The binder covers a patch of strands and loops on an EfeO-type cupredoxin-like domain-containing protein from Pseudomonadota. Acidic side chains share this surface with threonines, a tyrosine and a few nonpolar residues.

Target sequence: MRDTTGVSRMRFVSVVSPLWLAACVFVPHAQAQDPVHLEVRDHHFTPDHFTVPAGQRFLIVLDNHDDTTDEFESYDLKFEKIVVPGGTITVHAGPLHPGTYKFFDDYHPDQATGTVTVTQEP

The binder is an antibody Fv with a heavy chain (HC) and a light chain (LC), each numbered sequentially. Residues without a chain label belong to the target.

Starting design: VH: EVQLVQSGAEVKKPGSSVKVSCKASGGTFSKDVYSWVRQAPGQGLEWMGGIFPGLDTINYAQKFQGRVTITADESTSTAYMELSSLRSEDTAVYYCARLFLREDEGGTSWGQGTLVTVSS VL: NFMLTQPHSVSESPGKTVTISCTRSSGSISGKYIYWYQQRPGSAPTTVIYRNDKRPSGVPDRFSGSIDSSSNSASLTISGLKTEDEADYYCQSQDYSTFRSVFGGGTKLTVL

Backbone model:
């Protein structure tokens, strides 16, 4: 009944490992911008101006309501994409510094123009 | 001056192939449509097919499907049309036509034409 | 599939007006663009009307194009007719989605 525990001799070498404090670096989440929707109709963009915050990537979705092929182009935003009649395209833009950036339809460049204003985030 | 310059006339035997070139100058090659249109002696204009390099879109008239191949080389601003299994009824002048999609560029520019004669 | 039907020939005197018709056999003509080409003997075609009613630079304003949805047809009208207008004239329907084309059979214009 009731036994006395025999002493086990085990030598443990205490190794003091430096505990790496894994500093959880909080990387702020860049808030995703909702897609910006545009259309071209009668050789005009609607809207022909919109605003996005600086430092974020965003999508522009363009619907072509013309009965001709159009081209969504911006030197400032660095995209160029052809859209057939009744078609829909998506372009990627940003991140951008604050400022005003132009876009146009290269097949109707005197009529179909617009701008993006990029604002400083609060 | 002609903005589209085609390769010279060719005489071919039945059953062979012909490849006609069309070099474009001016504007941006990939932003326009290049069509091939033929005209047999005393006949009207017949659309064979076309290519839009900016969308990688190629379409052929049903009559020529399987015999015609249309390609484009953006580095040389040149469109090509190859017609295989030639017959005597393929004797025609072959035109390339550049459809300007930009509204202010005046519609369509035509090459000078390439006479292809198919005879034994 | 559809056809574009043109009169085989037309003739008119210098100074007068001629109209060349281009009738679409099926589907609406108002959904596509119509082009008109002039071809003189031994020469490549040249554009006289694009996108229904527009003139390229250098084409005289006596050339005009129109669309009539009720007859499903396009027309090329040449006023103040000159002997140099004697040529073959072709209409073309251009699809901007597929970039496929259909040509009319052509019309020989004789200026007497």
């Amino acid at each position: 009944m009731r036994d006395t525990t025999g002493v086990s001799r085990m030598r443990f070498v205490s190794v003091v490992s430096p505990l790496w404090l894994a500093a959880c670096v909080f990387v702020p989440h860049a808030q995703a911008q909702d897609p910006v929707h545009l259309e071209v109709r009668d050789h005009h963009f609607t809207p022909d101006h919109f605003t996005v915050p600086a430092g974020q990537r965003f999508l522009i979705v363009l619907d072509n309501h013309d009965d001709t092929t159009d081209e969504f182009e911006s030197y400032d935003l660095k995209f160029e994409k052809i859209v057939v009649p009744g078609g829909t395209i998506t372009v990627h833009a940003g991140p951008l510094h604050p400022g005003t950036y132009k876009f146009f339809d290269d097949y109707h460049p005197d009529q179909a123009t617009g701008t993006v204003t990029v604002t400083q985030e609060p | 001056e002609v903005q589209l310059v085609q390769s010279g006339a060719e005489v071919k035997k039945p059953g062979s192939s012909v490849k006609v070139s069309c070099k474009a100058s001016g504007g941006t090659f990939s932003k326009d449509v290049y069509s091939w249109v033929r005209q047999a002696p005393g006949q009207g204009l017949e659309w064979m097919g076309g290519i839009f390099p900016g969308l990688d879109t190629i379409n052929y008239a049903q009559k020529f499907q399987g015999r015609v191949t249309i390609t484009a080389d953006e580095s040389t601003s040149t469109a090509y049309m190859e017609l295989s299994s030639l017959r005597s009824e393929d004797t025609a002048v072959y035109y390339c036509a550049r459809l300007f999609l930009r509204e202010d560029e005046g519609g369509t520019s035509w090459g000078q034409g390439t006479l292809v004669t198919v005879s034994s | 599939n559809f056809m574009l039907t043109q009169p085989h020939s037309v003739s008119e005197s210098p100074g007068k007006t001629v109209t060349i018709s281009c009738t679409r056999s099926s589907g609406s003509i108002s959904g596509k663009y119509i082009y008109w080409y002039q071809q003189r003997p031994g020469s490549a075609p040249t554009t006289v009307i694009y996108r229904n009613d527009k003139r390229p630079s250098g084409v005289p304003d006596r050339f005009s194009g129109s669309i009539d949805s009720s007859s499903n047809s396009a027309s090329l009208t040449i006023s103040g007719l000159k002997t140099e207008d004697e040529a073959d004239y072709y209409c073309q329907s251009q699809d901007y989605s597929t970039f496929r084309s259909v040509f009319g059979g052509g019309t020989k214009l004789t200026v007497l």

All structures and binding outcomes here come from computer modelling, with nothing measured in the laboratory. At the start, HC Lys31 forms salt bridges with Glu71, Glu73, Glu80 and Asp106, while HC Phe52 and HC Leu55 rest on Ile82. The third HC binding loop lies along Tyr107, and the LC meets the stretch from Asp67 to Thr69. Each variant is made from, and compared with, the best design so far, called the current lead.

What comes of swapping HC serine 30 to arginine, where the serine has no lasting contact with the target?

Prediction: Computed binding goes up, and this variant becomes the current lead. HC Arg30 forms a salt bridge with Glu80. Its long, positive side chain probably reaches an acid that serine is too short to engage.

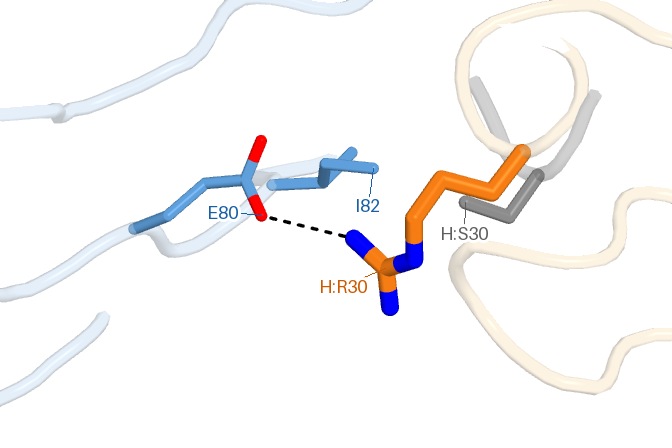
HC serine 30 to arginine, with the old side chain in gray, the new one in orange, and target Glu80 and Ile82 in blue. These views use one predicted model apiece and draw its polar contacts as dashes; the discussion ignores those that don't recur across predictions.

HC Leu101 sits against Thr69 and Tyr107. What is the effect of changing HC leucine 101 to isoleucine?

Prediction: The variant is a far poorer predicted binder and is set aside. It cannot be placed reliably on the target, so its contacts are unknown. Isoleucine branches closer to the backbone than leucine, which suggests that shape matters here as well as hydrophobicity.

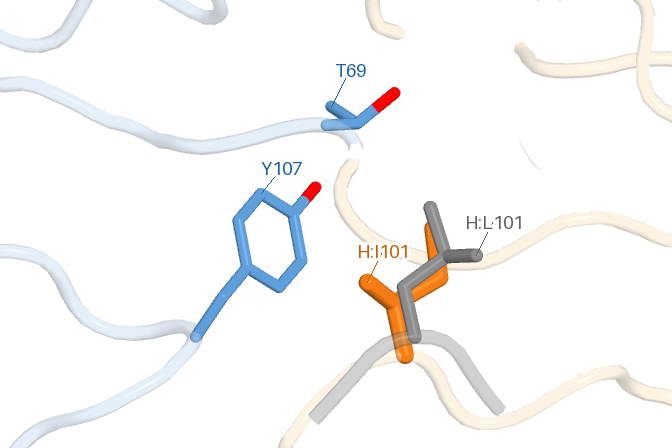
HC leucine 101 to isoleucine, beside target Thr69 and Tyr107.

LC Tyr96 leans on Thr68 and Pro85 and has a backbone hydrogen bond with Thr69. How does LC tyrosine 96 to isoleucine fare?

Prediction: It is predicted to bind worse, so the current lead stands. LC Ile96 only grazes Thr68 and Thr69, and LC Tyr33 lets go of Asp67, although HC Phe52 gains contact with Thr69. The smaller side chain seems to give up the ring's contacts for too little in return.

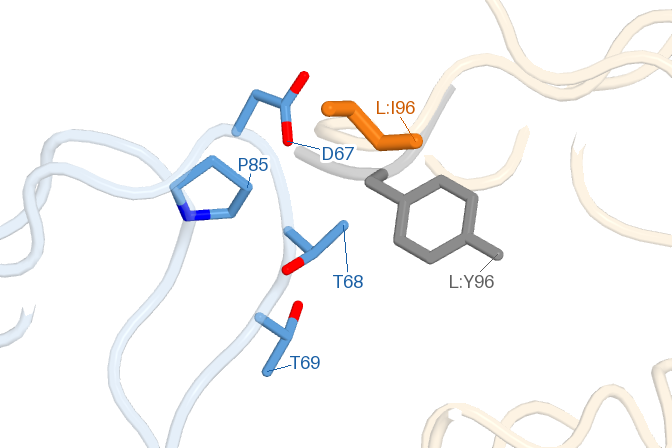
LC tyrosine 96 to isoleucine, with target Asp67, Thr68, Thr69 and Pro85.

What about HC arginine 102 to tryptophan, where the arginine lies against Tyr107 and Pro109?

Prediction: Computed binding goes down, and the swap is dropped. Tryptophan keeps Tyr107 but loses Pro109. Hydrogen bonds from HC Glu103 to His108 and from LC Tyr96 to Thr69 also disappear, perhaps because the bulky ring shifts the fit.

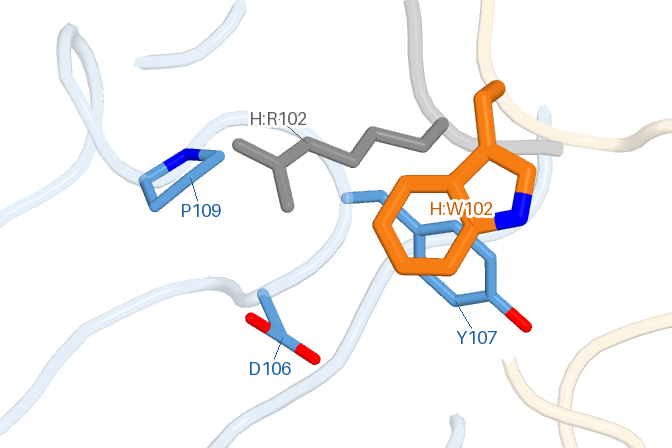
HC arginine 102 to tryptophan, near target Asp106, Tyr107 and Pro109.

LC Tyr96 still touches Thr68, Thr69 and Pro85. What follows from LC tyrosine 96 to arginine?

Prediction: This is a better predicted binder and the new current lead. LC Arg96 trades the tyrosine's contacts for a salt bridge with Asp67, which LC Tyr33 releases. The charge pair probably supplies the compensation that isoleucine cannot.

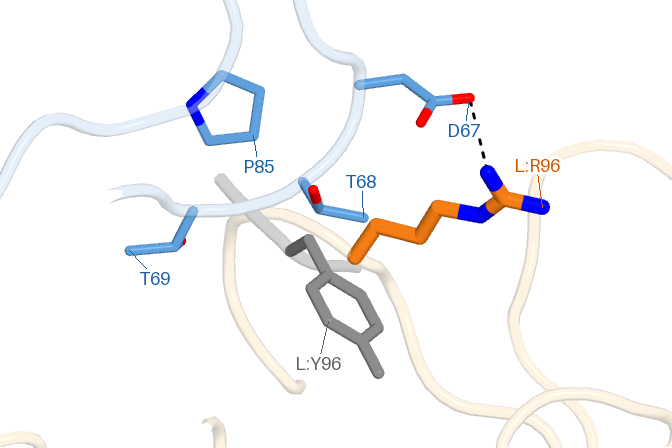
LC tyrosine 96 to arginine, with target Asp67, Thr68, Thr69 and Pro85.

What if HC glutamate 105 to glycine, LC arginine 96 to phenylalanine, LC serine 97 to aspartate and LC arginine 100 to valine come together? Beforehand, LC Arg96 pairs with Asp67, LC Ser97 rests on Pro85, and the other two make no consistent contact.

Prediction: The combination is predicted to bind worse, and none of it is kept. LC Phe96 meets Thr68 and makes a backbone hydrogen bond with Thr69, LC Asp97 brushes Val84 and Pro85, and LC Tyr33 regains Asp67. The glycine and valine remain unengaged. Losing the salt bridge is a plausible cause, but no swap can be singled out.

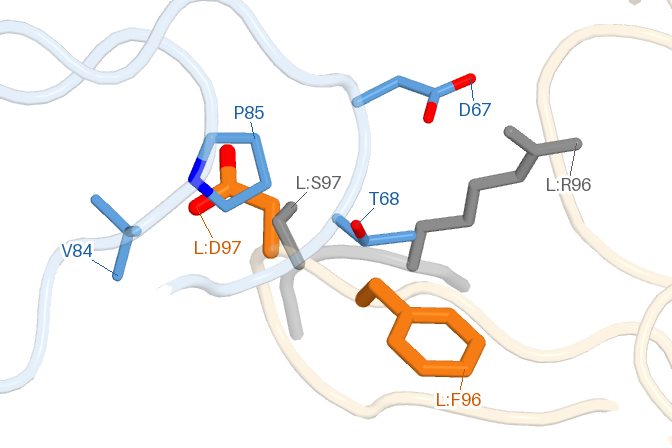
LC arginine 96 to phenylalanine and LC serine 97 to aspartate, with target Asp67, Thr68, Val84 and Pro85.

In the current lead, LC Tyr33 rests on Thr68. What does LC tyrosine 33 to arginine do?

Prediction: It makes a poorer predicted binder, so tyrosine stays. LC Arg33 hardly reaches Thr68 and finds no acidic partner on the target. Extra positive charge may be unwelcome on a chain that already presents LC Arg96.

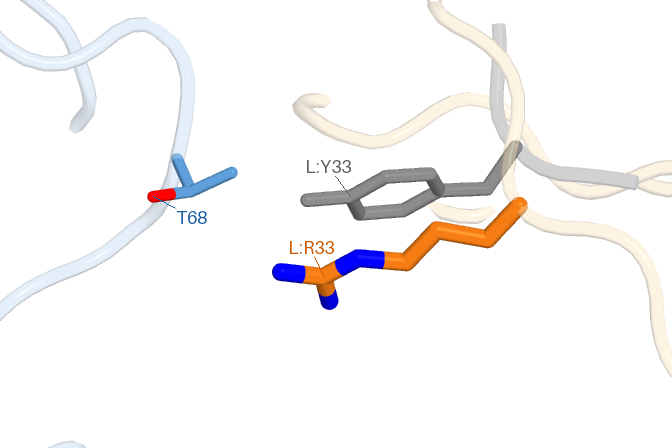
LC tyrosine 33 to arginine, beside target Thr68.

LC Phe99 makes only glancing contact with Thr69. How does the design respond to LC phenylalanine 99 to lysine?

Prediction: Computed binding goes down sharply, and the current lead holds. The lysine has no stable target contact, and HC Arg30 loses its salt bridge with Glu80, while HC Leu55 picks up Val84 and LC Arg96 picks up Thr68. Such scattered changes suggest that the phenylalanine helps position the binding loops.

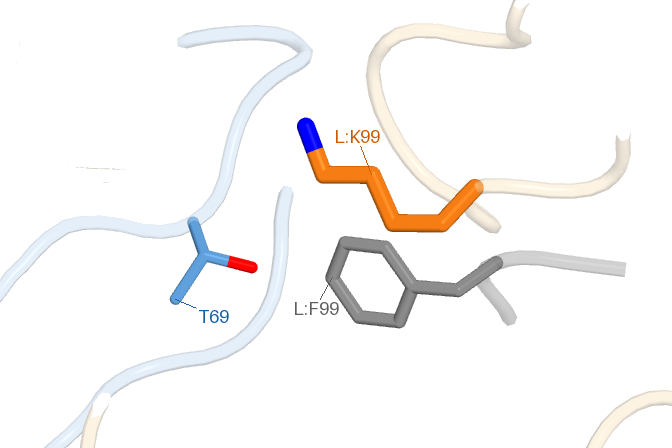
LC phenylalanine 99 to lysine, near target Thr69.

With LC Tyr33 still against Thr68, what comes of LC tyrosine 33 to aspartate?

Prediction: The variant is predicted to bind better and takes over as the current lead. LC Asp33 has no regular contact with the target, so contacts do not explain the gain. A negative charge might balance the binder's own positive residues, which would also fit the result with arginine here.

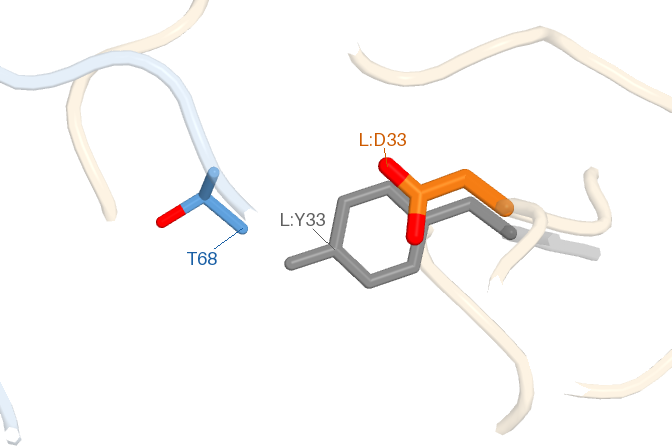
LC tyrosine 33 to aspartate, beside target Thr68.

HC Arg30 lies against Glu80 and forms a salt bridge with it. What happens with HC arginine 30 to asparagine?

Prediction: Computed binding goes down, and arginine is retained. HC Asn30 merely skims Ile82, and HC Lys31 loses its close packing with Asp106. Like serine, asparagine is short and neutral, supporting the idea that this position benefits from reach and positive charge.

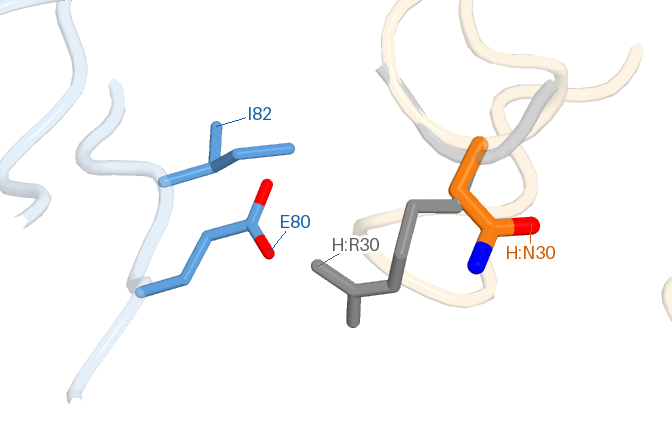
HC arginine 30 to asparagine, with target Glu80 and Ile82.

How does a variant fare with HC glycine 54 to valine, HC leucine 101 to phenylalanine, HC arginine 102 to asparagine and LC phenylalanine 99 to methionine? In the current lead, HC Gly54 grazes Ile82, LC Phe99 grazes Thr69, and HC Leu101 sits on Thr69 and Tyr107. HC Arg102 pairs with Asp106 while touching Tyr107 and Pro109.

Prediction: It is predicted to bind far worse and is discarded. No dependable arrangement on the target emerges. HC position 101 and LC position 99 are each sensitive to a lone swap, so either could contribute, but the cause cannot be isolated.

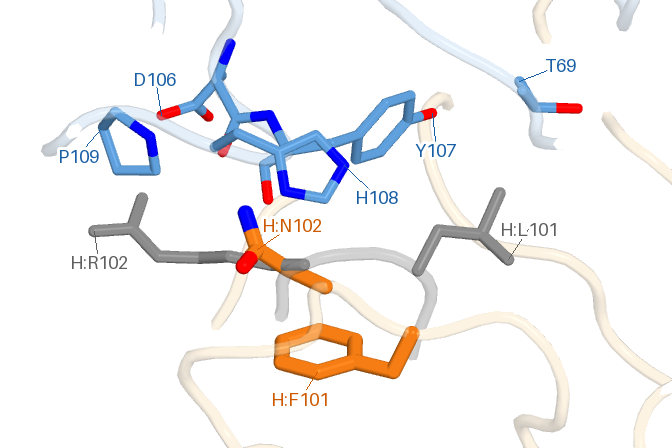
HC arginine 102 to asparagine and HC leucine 101 to phenylalanine, overlaid on the earlier design's pose, with target Thr69, Asp106, Tyr107, His108 and Pro109.

What about LC arginine 100 to tyrosine, at a position that does not steadily engage the target?

Prediction: Computed binding is about the same, and the swap is not carried forward. Tyrosine does not engage the target either, which probably explains the indifference.

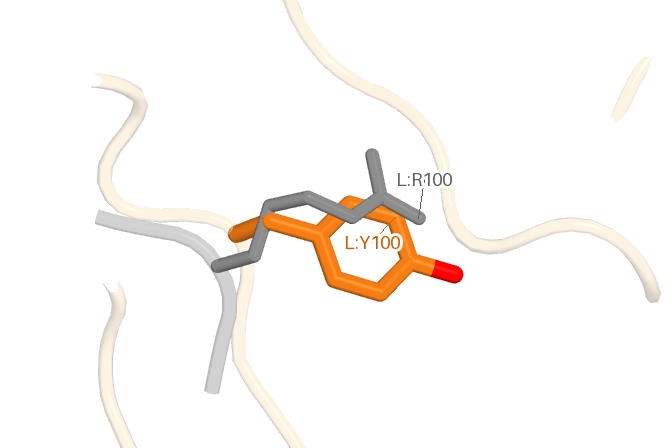
LC arginine 100 to tyrosine, with no target residue near enough to draw.

LC Lys32 also lacks a regular partner on the target. What results from LC lysine 32 to leucine?

Prediction: Predicted binding is essentially unchanged, so the current lead remains. The leucine finds no partner either. LC Phe99 gains packing with Val84 while LC Arg96 loses packing with Asp67, and these shifts may cancel.

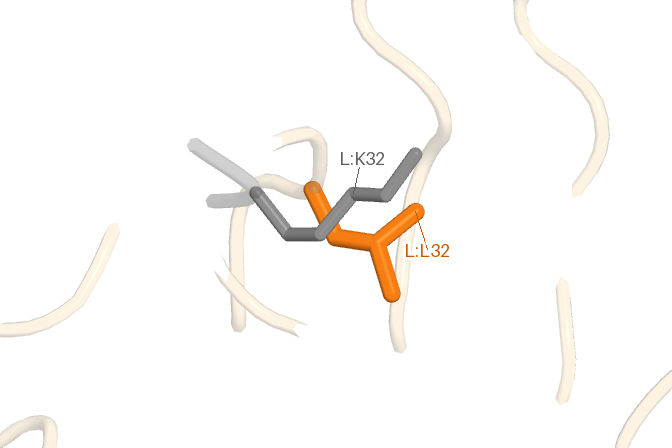
LC lysine 32 to leucine, with no target residue within drawing range.

What is the joint effect of HC arginine 102 to phenylalanine, HC glutamate 105 to lysine, LC isoleucine 29 to serine and LC glycine 31 to asparagine? Of the old residues, only HC Arg102 steadily touches the target, bridging to Asp106 and lying against Tyr107 and Pro109.

Prediction: Together they give a better predicted binder, which becomes the current lead. HC Phe102 rests on Asp106 and Tyr107, while the other new residues make no lasting contact. LC Ser97 gains Val84, HC Lys31 loses packing with Asp106, and HC Glu103 loses hydrogen bonds with Tyr107 and Gln111. Phenylalanine may fit where the larger tryptophan does not, and lysine may suit the acidic surface from a distance, but neither is tested alone.

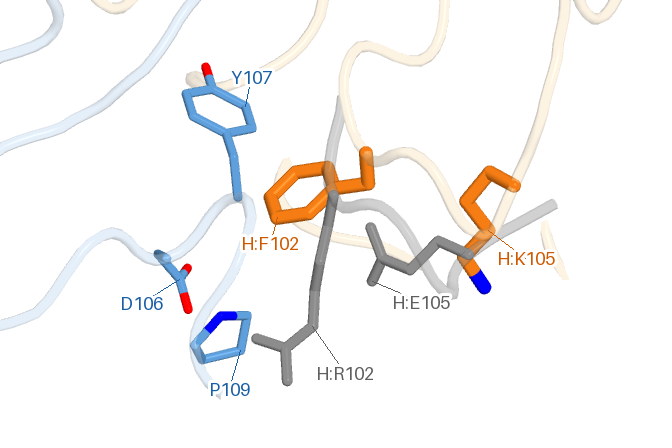
HC arginine 102 to phenylalanine and HC glutamate 105 to lysine, with target Asp106, Tyr107 and Pro109.

This last variant is the best overall. It is predicted to bind far better than the start, and its interface is modelled with confidence. It carries HC Arg30, HC Phe102, HC Lys105, LC Ser29, LC Asn31, LC Asp33 and LC Arg96.

Final design: VH: EVQLVQSGAEVKKPGSSVKVSCKASGGTFRKDVYSWVRQAPGQGLEWMGGIFPGLDTINYAQKFQGRVTITADESTSTAYMELSSLRSEDTAVYYCARLFLFEDKGGTSWGQGTLVTVSS VL: NFMLTQPHSVSESPGKTVTISCTRSSGSSSNKDIYWYQQRPGSAPTTVIYRNDKRPSGVPDRFSGSIDSSSNSASLTISGLKTEDEADYYCQSQDRSTFRSVFGGGTKLTVL

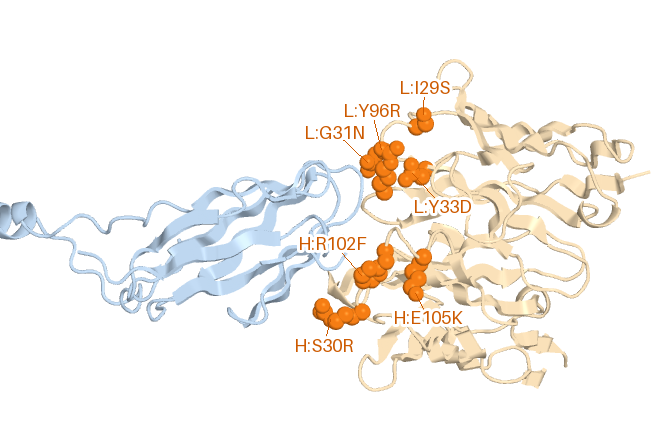
The final complex, with the target in pale blue, the binder in pale orange, and side chains that differ from the start as orange spheres.

Against this target, the predictions favor long, positive side chains placed where they reach acids: HC Arg30 at Glu80, HC Lys31 among Glu71, Glu73, Glu80 and Asp106, and LC Arg96 at Asp67, although that last pair shows only packing in the final model. Nonpolar contacts complete the core, with HC Phe52 and HC Leu55 on Ile82, and HC Leu101 and HC Phe102 on Tyr107. HC Lys31, HC Phe52 and HC Leu55 are never swapped, so their importance is inferred from contacts alone.

The predictions also favor keeping leucine at HC 101 and phenylalanine at LC 99, despite the latter's slight contact, and choosing aspartate over tyrosine or arginine at LC 33. They weigh against short, neutral residues at HC 30, tryptophan at HC 102 and isoleucine at LC 96. Positive charge needs the right place, since adding it at LC 33 or LC 99, where it finds no target acid, lowers computed binding.